User: The target is an ASCH domain-containing protein from Methanobrevibacter.

Target sequence: MSYKVDKPVNVIKFHKKYYLKMLNGDKTQTMRLARKRLDVKENDIVTAVFPGWDKTLKIKILKIGYKQAKSITDDDAKREGFLTKEGLLNDLKGFYPNMDKWDRLYYYRFKVL

Starting 65-residue minibinder: MTEKEIDDEFIRLGVKYSRPIREAAIRGGGRSLYDATSLYADASPSQKRKFLEELRAFAREVEAQ

The predicted pose of the binder on its target:
Amino acid sequence: MSYKVDKPVNVIKFHKKYYLKMLNGDKTQTMRLARKRLDVKENDIVTAVFPGWDKTLKIKILKIGYKQAKSITDDDAKREGFLTKEGLLNDLKGFYPNMDKWDRLYYYRFKVL
Amino acid sequence: MTEKEIDDEFIRLGVKYSRPIREAAIRGGGRSLYDATSLYADASPSQKRKFLEELRAFAREVEAQ
């Protein structure tokens, strides 16, 4: 799966480890570093794809915001499908090893249709 | 069971018992199974079977209450 600048965004990639948590409602938010901002708007309906997994989900974008990593809360962790803020931060560091507490992230709240 | 059949069954049970799994993890009694829902997709076939056995055992416990 690749991203193209001149193509409408109708597909969002998620790591396949999130499929079940998204399907079961535990994960209703994704965070991306500001430089990795998704080209979506509130109320967009998009296809969540999971590279290496043969299943997809339709999701509706409900809210878009941003915050610095230092402002991540336990509520963010819950929405991301983690039990604790530490769990979420460790997961984000796995994707973004050079992230520090001042880095900005966009958050996208969604529901699976 | 084929790997696809194991995947389908794990997903089915994971959805059906998602709330008890999360609640048990909060209490500290079922945290490894909650973690399995994230680890599953990258697991080897033998680990997938182990995760499914654990999930089935948990489901039986929930149904026995």

What is the site like?

Advisor: It combines the target's hydrophobic Y19, L20, L23, W53 and L83 with polar N24, acidic D26 and several lysines, including K16, K21 and K55. Binder helices 1 and 2 face it. All structures and binding outcomes here are computed predictions, not measurements.

User: What does the first trial, A41->P in binder helix 2, do?

Advisor: It gives a better predicted binder, which becomes the running best. Alanine's backbone hydrogen bond to target K16 goes, but proline still rests against that lysine and also reaches target W53. Its compact ring probably fills this spot more fully.

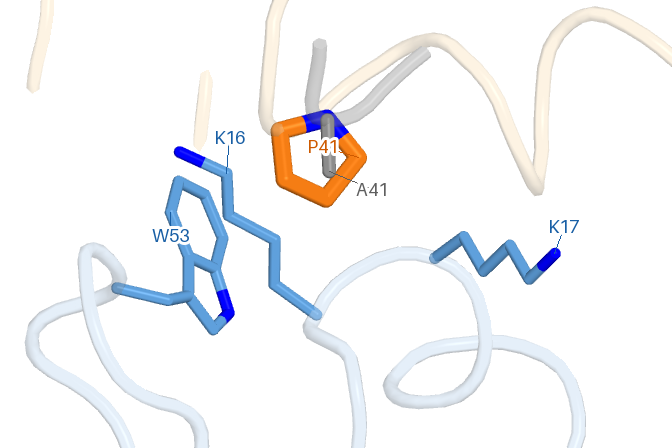
A41->P beside target K16 and W53, with the old side chain gray, the new one orange and target residues blue. Here and below, any dashes link polar atoms that lie close in one sampled model; the text goes by what most predictions agree on, which may be fewer bonds.

User: And Y34->F + T37->V, in the same helix?

Advisor: The pair is far superior by the score and is kept. Position 34 stays against target L83 but loses contact with target K21 and a hydrogen bond to the target's G81 backbone. Position 37 stays on target L20. Both replacements remove a hydroxyl beside a leucine, which may make burial easier, though neither can be credited alone.

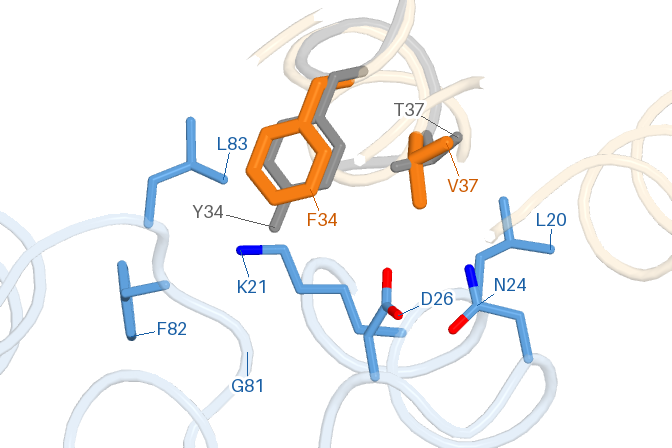
Y34->F + T37->V with target L20, K21, G81 and L83.

User: What about S18->G + D42->S + K48->R, in helices 1, 2 and 3 respectively?

Advisor: This design outperforms in silico and is the new running best. Position 18 largely withdraws from target N24, position 42 loses its salt bridge to target K16, and position 48 still only grazes target W53. Binder D8 also loses its salt bridge to target K55. These losses do not explain the gain.

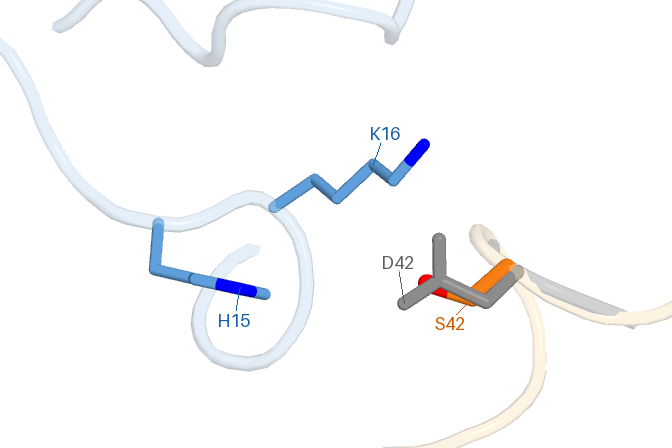
D42->S near target H15 and K16.

User: How does G18->N + R22->Y, in helix 1, fare?

Advisor: It is far less likely to bind, by the model, and is dropped. Asparagine settles against target N24, while tyrosine trades arginine's hydrogen bond to the target's F82 backbone for contact with target L83. Losing that bond may be the cost.

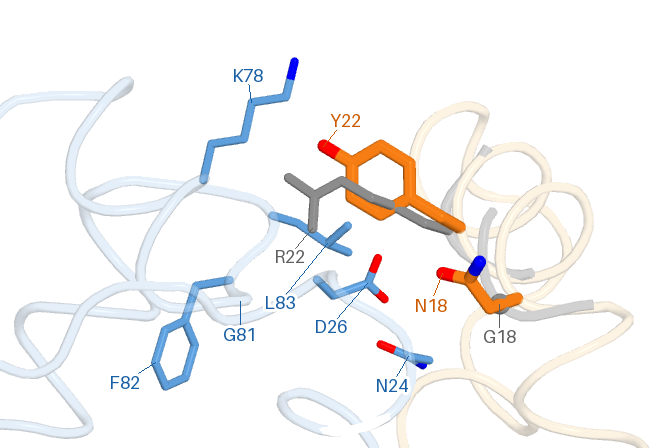
G18->N + R22->Y with target N24, F82 and L83.

User: And G18->R + V37->Y?

Advisor: It underperforms in silico, so the running best stands. Arginine gains a salt bridge to target D26 and a hydrogen bond to the target's N24 backbone. Tyrosine keeps target L20 and adds target K21, which loses its hydrogen bond with binder S38. The added bulk may disturb the existing fit.

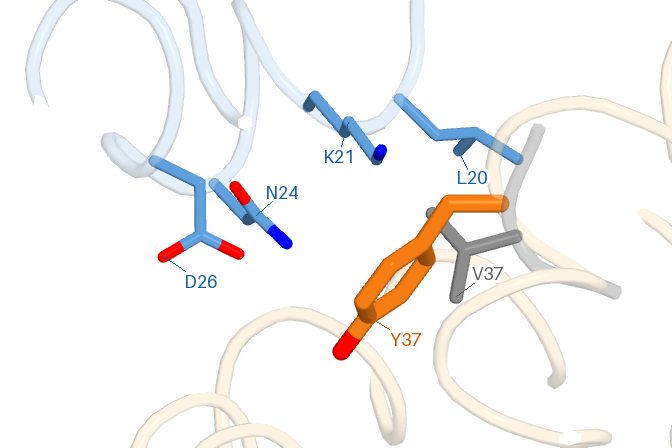
V37->Y beside target L20 and K21.

User: What comes of D8->E + G18->A + R31->L?

Advisor: The set is predicted to be neutral and is not kept. Alanine meets target N24, while position 8 in helix 1 leaves target K55 and position 31 in helix 2 leaves target L83. Those contacts may be dispensable, or the effects may cancel.

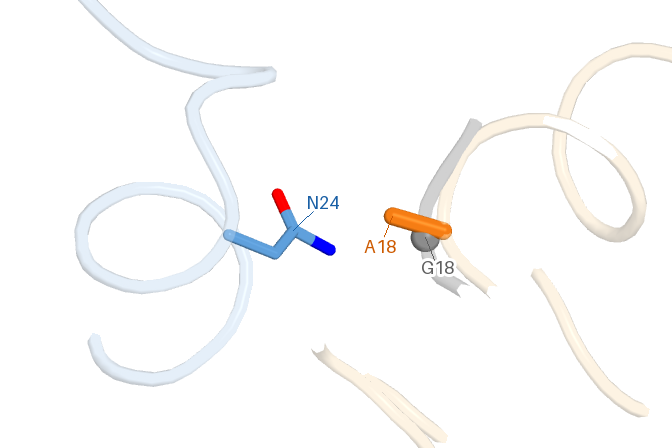
G18->A next to target N24.

User: And D8->E + G14->V + R31->L?

Advisor: It is about level by the score, and the running best stays. In helix 1, valine leans on target N24, which glycine only skims. Position 8 again leaves target K55, and position 31 retains just a trace of contact with target L83.

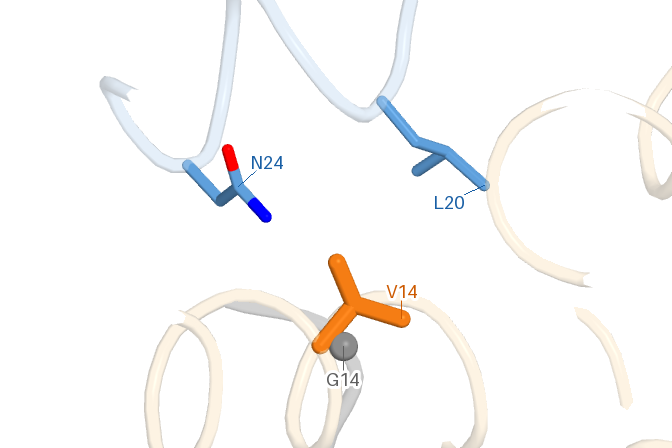
G14->V with target L20 and N24.

User: What about G14->V + G18->A?

Advisor: This is about as likely to bind, by the model, and is set aside. Both new side chains lie against target N24, so covering it more closely seems to bring little. Binder I11 loses target Y19, as in the previous two trials, without evident cost.

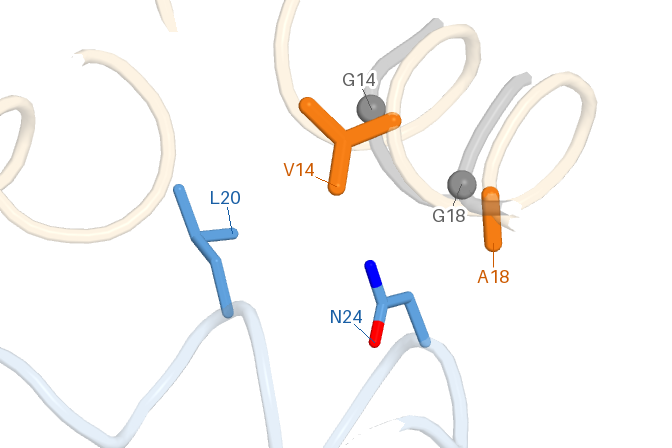
G14->V + G18->A near target L20 and N24.

User: How does G14->V + I26->E do?

Advisor: It performs about the same in silico and is not adopted. Valine again meets target N24. Late in helix 1, isoleucine only brushes target L83, and glutamate only brushes target K78 and L83, forming no salt bridge.

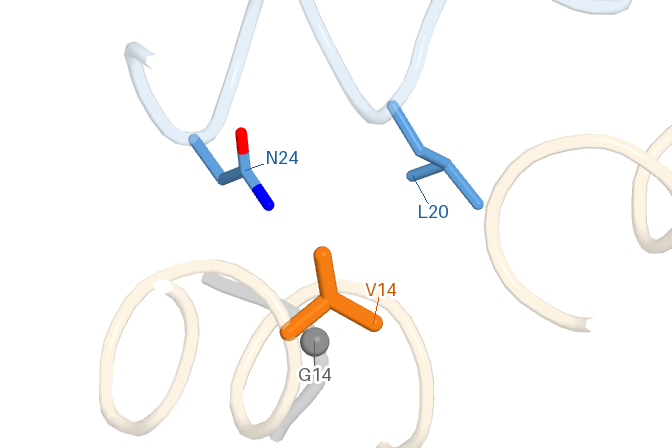
G14->V alongside target L20 and N24.

User: And D8->L + G18->L + R22->Q?

Advisor: That makes a much poorer predicted binder, which is discarded. Position 8 remains marginal to target K55, while binder L18 spreads across target K21, N24 and D26. Position 22 now hydrogen-bonds to target D26 instead of the target's F82 backbone. Either crowding or the redirected bond could be responsible.

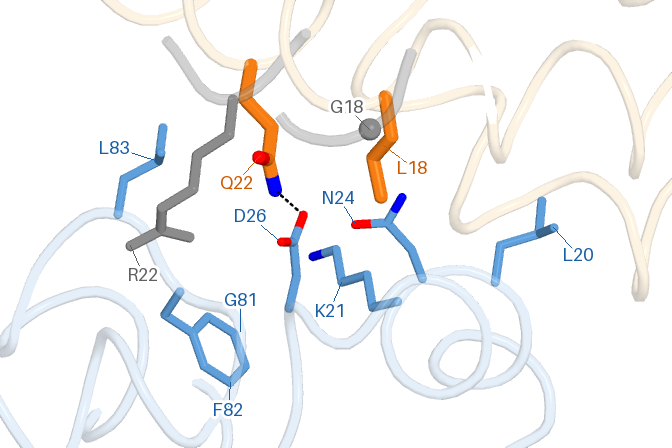
G18->L + R22->Q with target K21, N24, D26 and F82.

User: What does P41->K do?

Advisor: It is predicted to be strongly deleterious, so proline stays. Proline nestles against target K16 and W53, whereas with lysine the model cannot place the binder reliably. A long, positive side chain plausibly fits badly beside the target's own lysine.

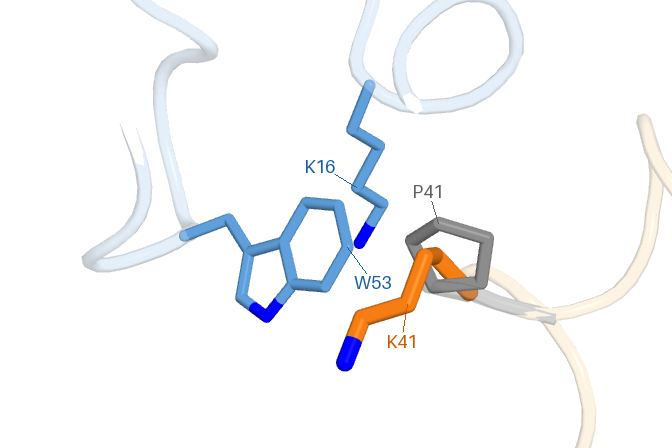
P41->K with target K16 and W53.

User: And F34->Y + V37->T?

Advisor: This reversal is inferior by the score and is dropped. In this background either ring contacts target K21 and L83, and position 37 keeps target L20. The hydrogen bond to target G81 returns, as does binder D8's salt bridge to target K55. Apparently they do not repay the cost of hydroxyls beside hydrophobic surface.

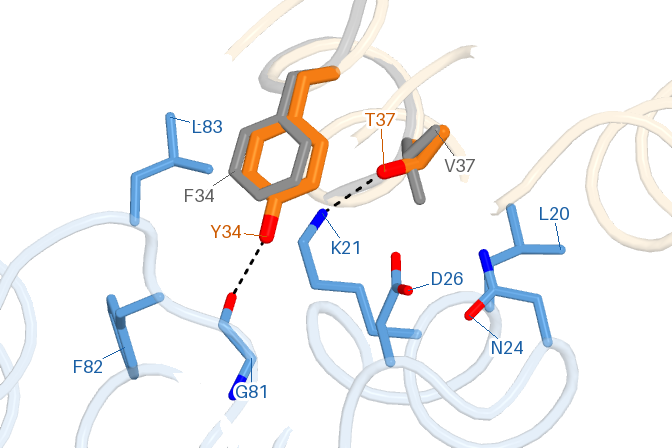
F34->Y + V37->T near target L20, K21, G81 and L83.

User: What about F34->E alone?

Advisor: By the model it is less likely to bind, so phenylalanine remains. Glutamate forms a salt bridge with target K21, but the ring's packing against target K21 and L83 disappears, along with binder S38's hydrogen bond. Nonpolar coverage seems worth more here than charge pairing.

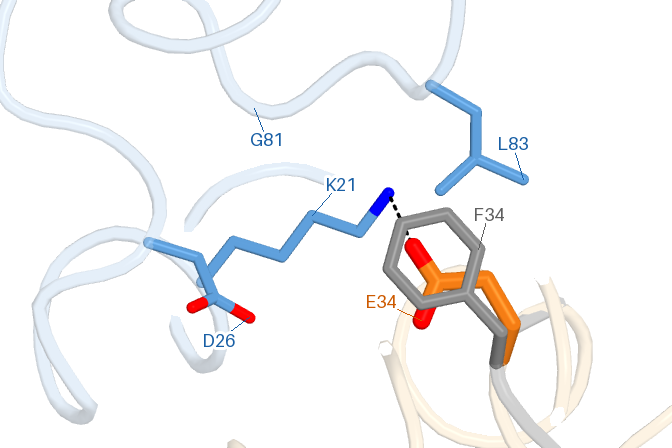
F34->E beside target K21 and L83.

User: How does R22->W + F34->L + S38->Q fare?

Advisor: It underperforms badly in silico and is rejected. Tryptophan lies along target G81, F82 and L83 without arginine's hydrogen bond. Leucine loses target L83 and hardly reaches target K21, while glutamine preserves the hydrogen bond to that lysine. The first two replacements are likelier causes, but neither is isolated.

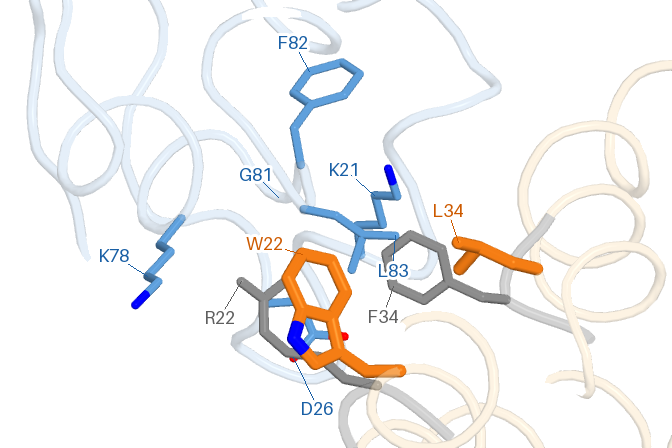
R22->W + F34->L with target K21, G81, F82 and L83.

User: And V15->A, in helix 1?

Advisor: The replacement is predicted to be neutral, and valine is retained. Alanine keeps target L23 and lets go of target N24, again suggesting that contact with this asparagine matters little.

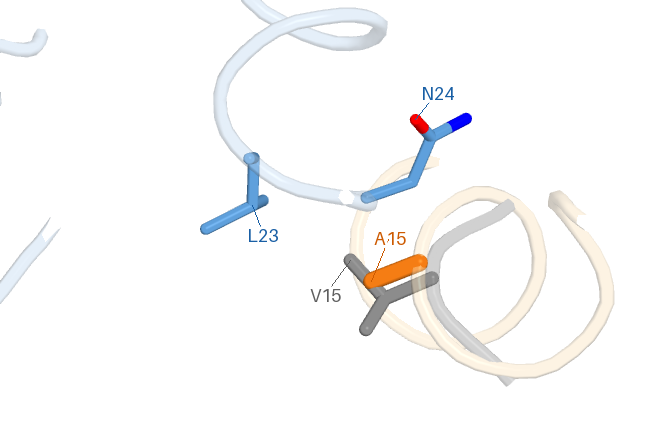
V15->A beside target L23 and N24.

User: What happens with D7->F + G14->Q + F34->E?

Advisor: The design is far inferior by the score and is not kept. In helix 1, phenylalanine covers target Y19, W53 and K55, where aspartate only grazes the tryptophan. It may displace binder I11, which shifts from target Y19 and K55 to target L23. Glutamine scarcely meets target N24, and glutamate, already unfavorable alone, scarcely meets target K21.

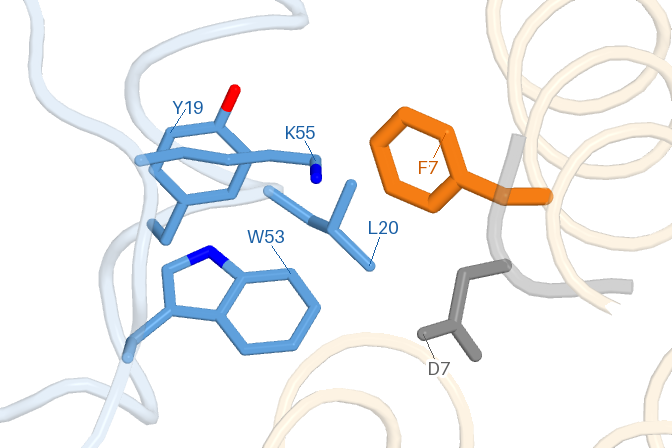
D7->F with target Y19, W53 and K55.

User: And V15->N + A25->Y + P41->V?

Advisor: This is a much poorer predicted binder, leaving the running best unchanged. Position 15 keeps target L23 but loses target N24, position 25 in helix 1 keeps target L83, and position 41 keeps target K16 and W53. Binder Y40 moves from target W53 to target L20, which may matter, but such similar contacts hardly explain so large a drop.

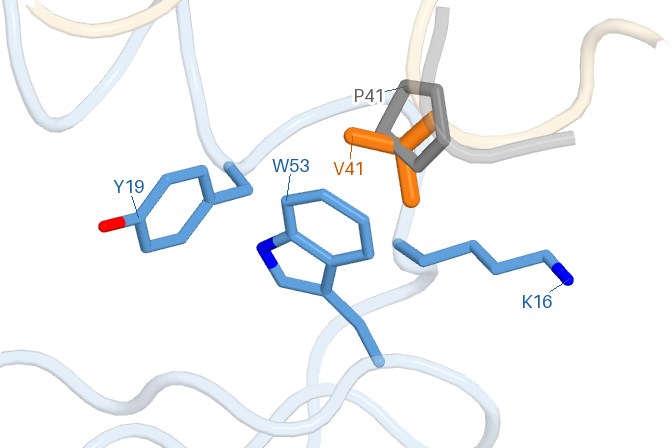
P41->V near target K16, Y19 and W53.

User: What about Y40->V + S42->Y, in helix 2?

Advisor: The pair is predicted to be highly deleterious and is dropped. Beforehand, binder Y40 lies against target W53 and binder S42 just skims target K16. Afterwards, no dependable arrangement of the complex emerges. Lost aromatic packing, new bulk at 42, or both could be the cause.

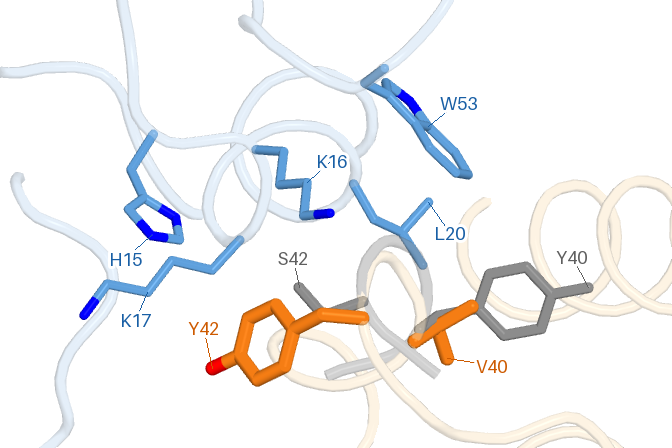
Y40->V + S42->Y with target K16, L20 and W53.

User: Which design is best overall?

Advisor: The one from the third trial, carrying S18->G + Y34->F + T37->V + A41->P + D42->S + K48->R. It is a far better predicted binder than the start, with a confidently modelled interface.

Final sequence: MTEKEIDDEFIRLGVKYGRPIREAAIRGGGRSLFDAVSLYPSASPSQRRKFLEELRAFAREVEAQ

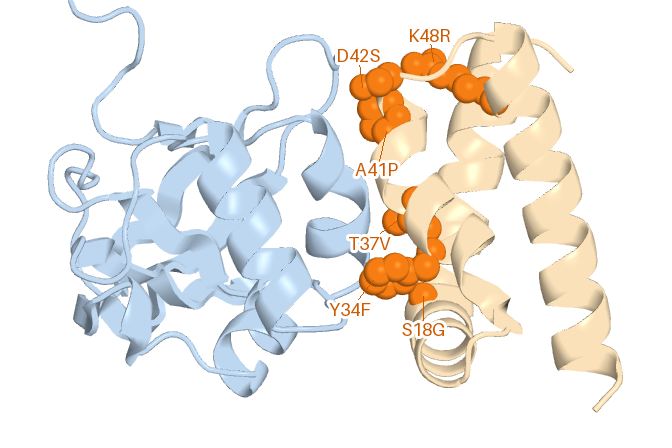
The whole final complex, with the target pale blue, the binder pale orange and side chains that differ from the start as orange spheres.

User: So what does this target want from a binder?

Advisor: The predictions favor a largely nonpolar face. On binder helix 2, that means compact P41 against target K16 and W53, aromatic Y40 on target W53, V37 on target L20, and the F34 ring across target K21 and L83. Single replacements support P41 and F34 most directly. On helix 1, binder F10 and I11 cover target L20, with I11 also reaching target Y19 and K55. Valine or alanine at 15 meets target L23, and binder A25 meets target L83.

The favored polar links run from binder R22 to the target's F82 backbone and from binder S38 to target K21. Every trial replacing R22 fares far worse, though always with other replacements present. The same caveat applies to the preference for glycine or alanine at binder position 18.

The predictions argue against lysine at binder position 41, glutamate at 34, and restoring the hydroxyls at 34 and 37 together. Extra contact with target N24 brings no evident gain, and salt bridges to the target's lysines appear to be no substitute for well-fitted hydrophobic packing.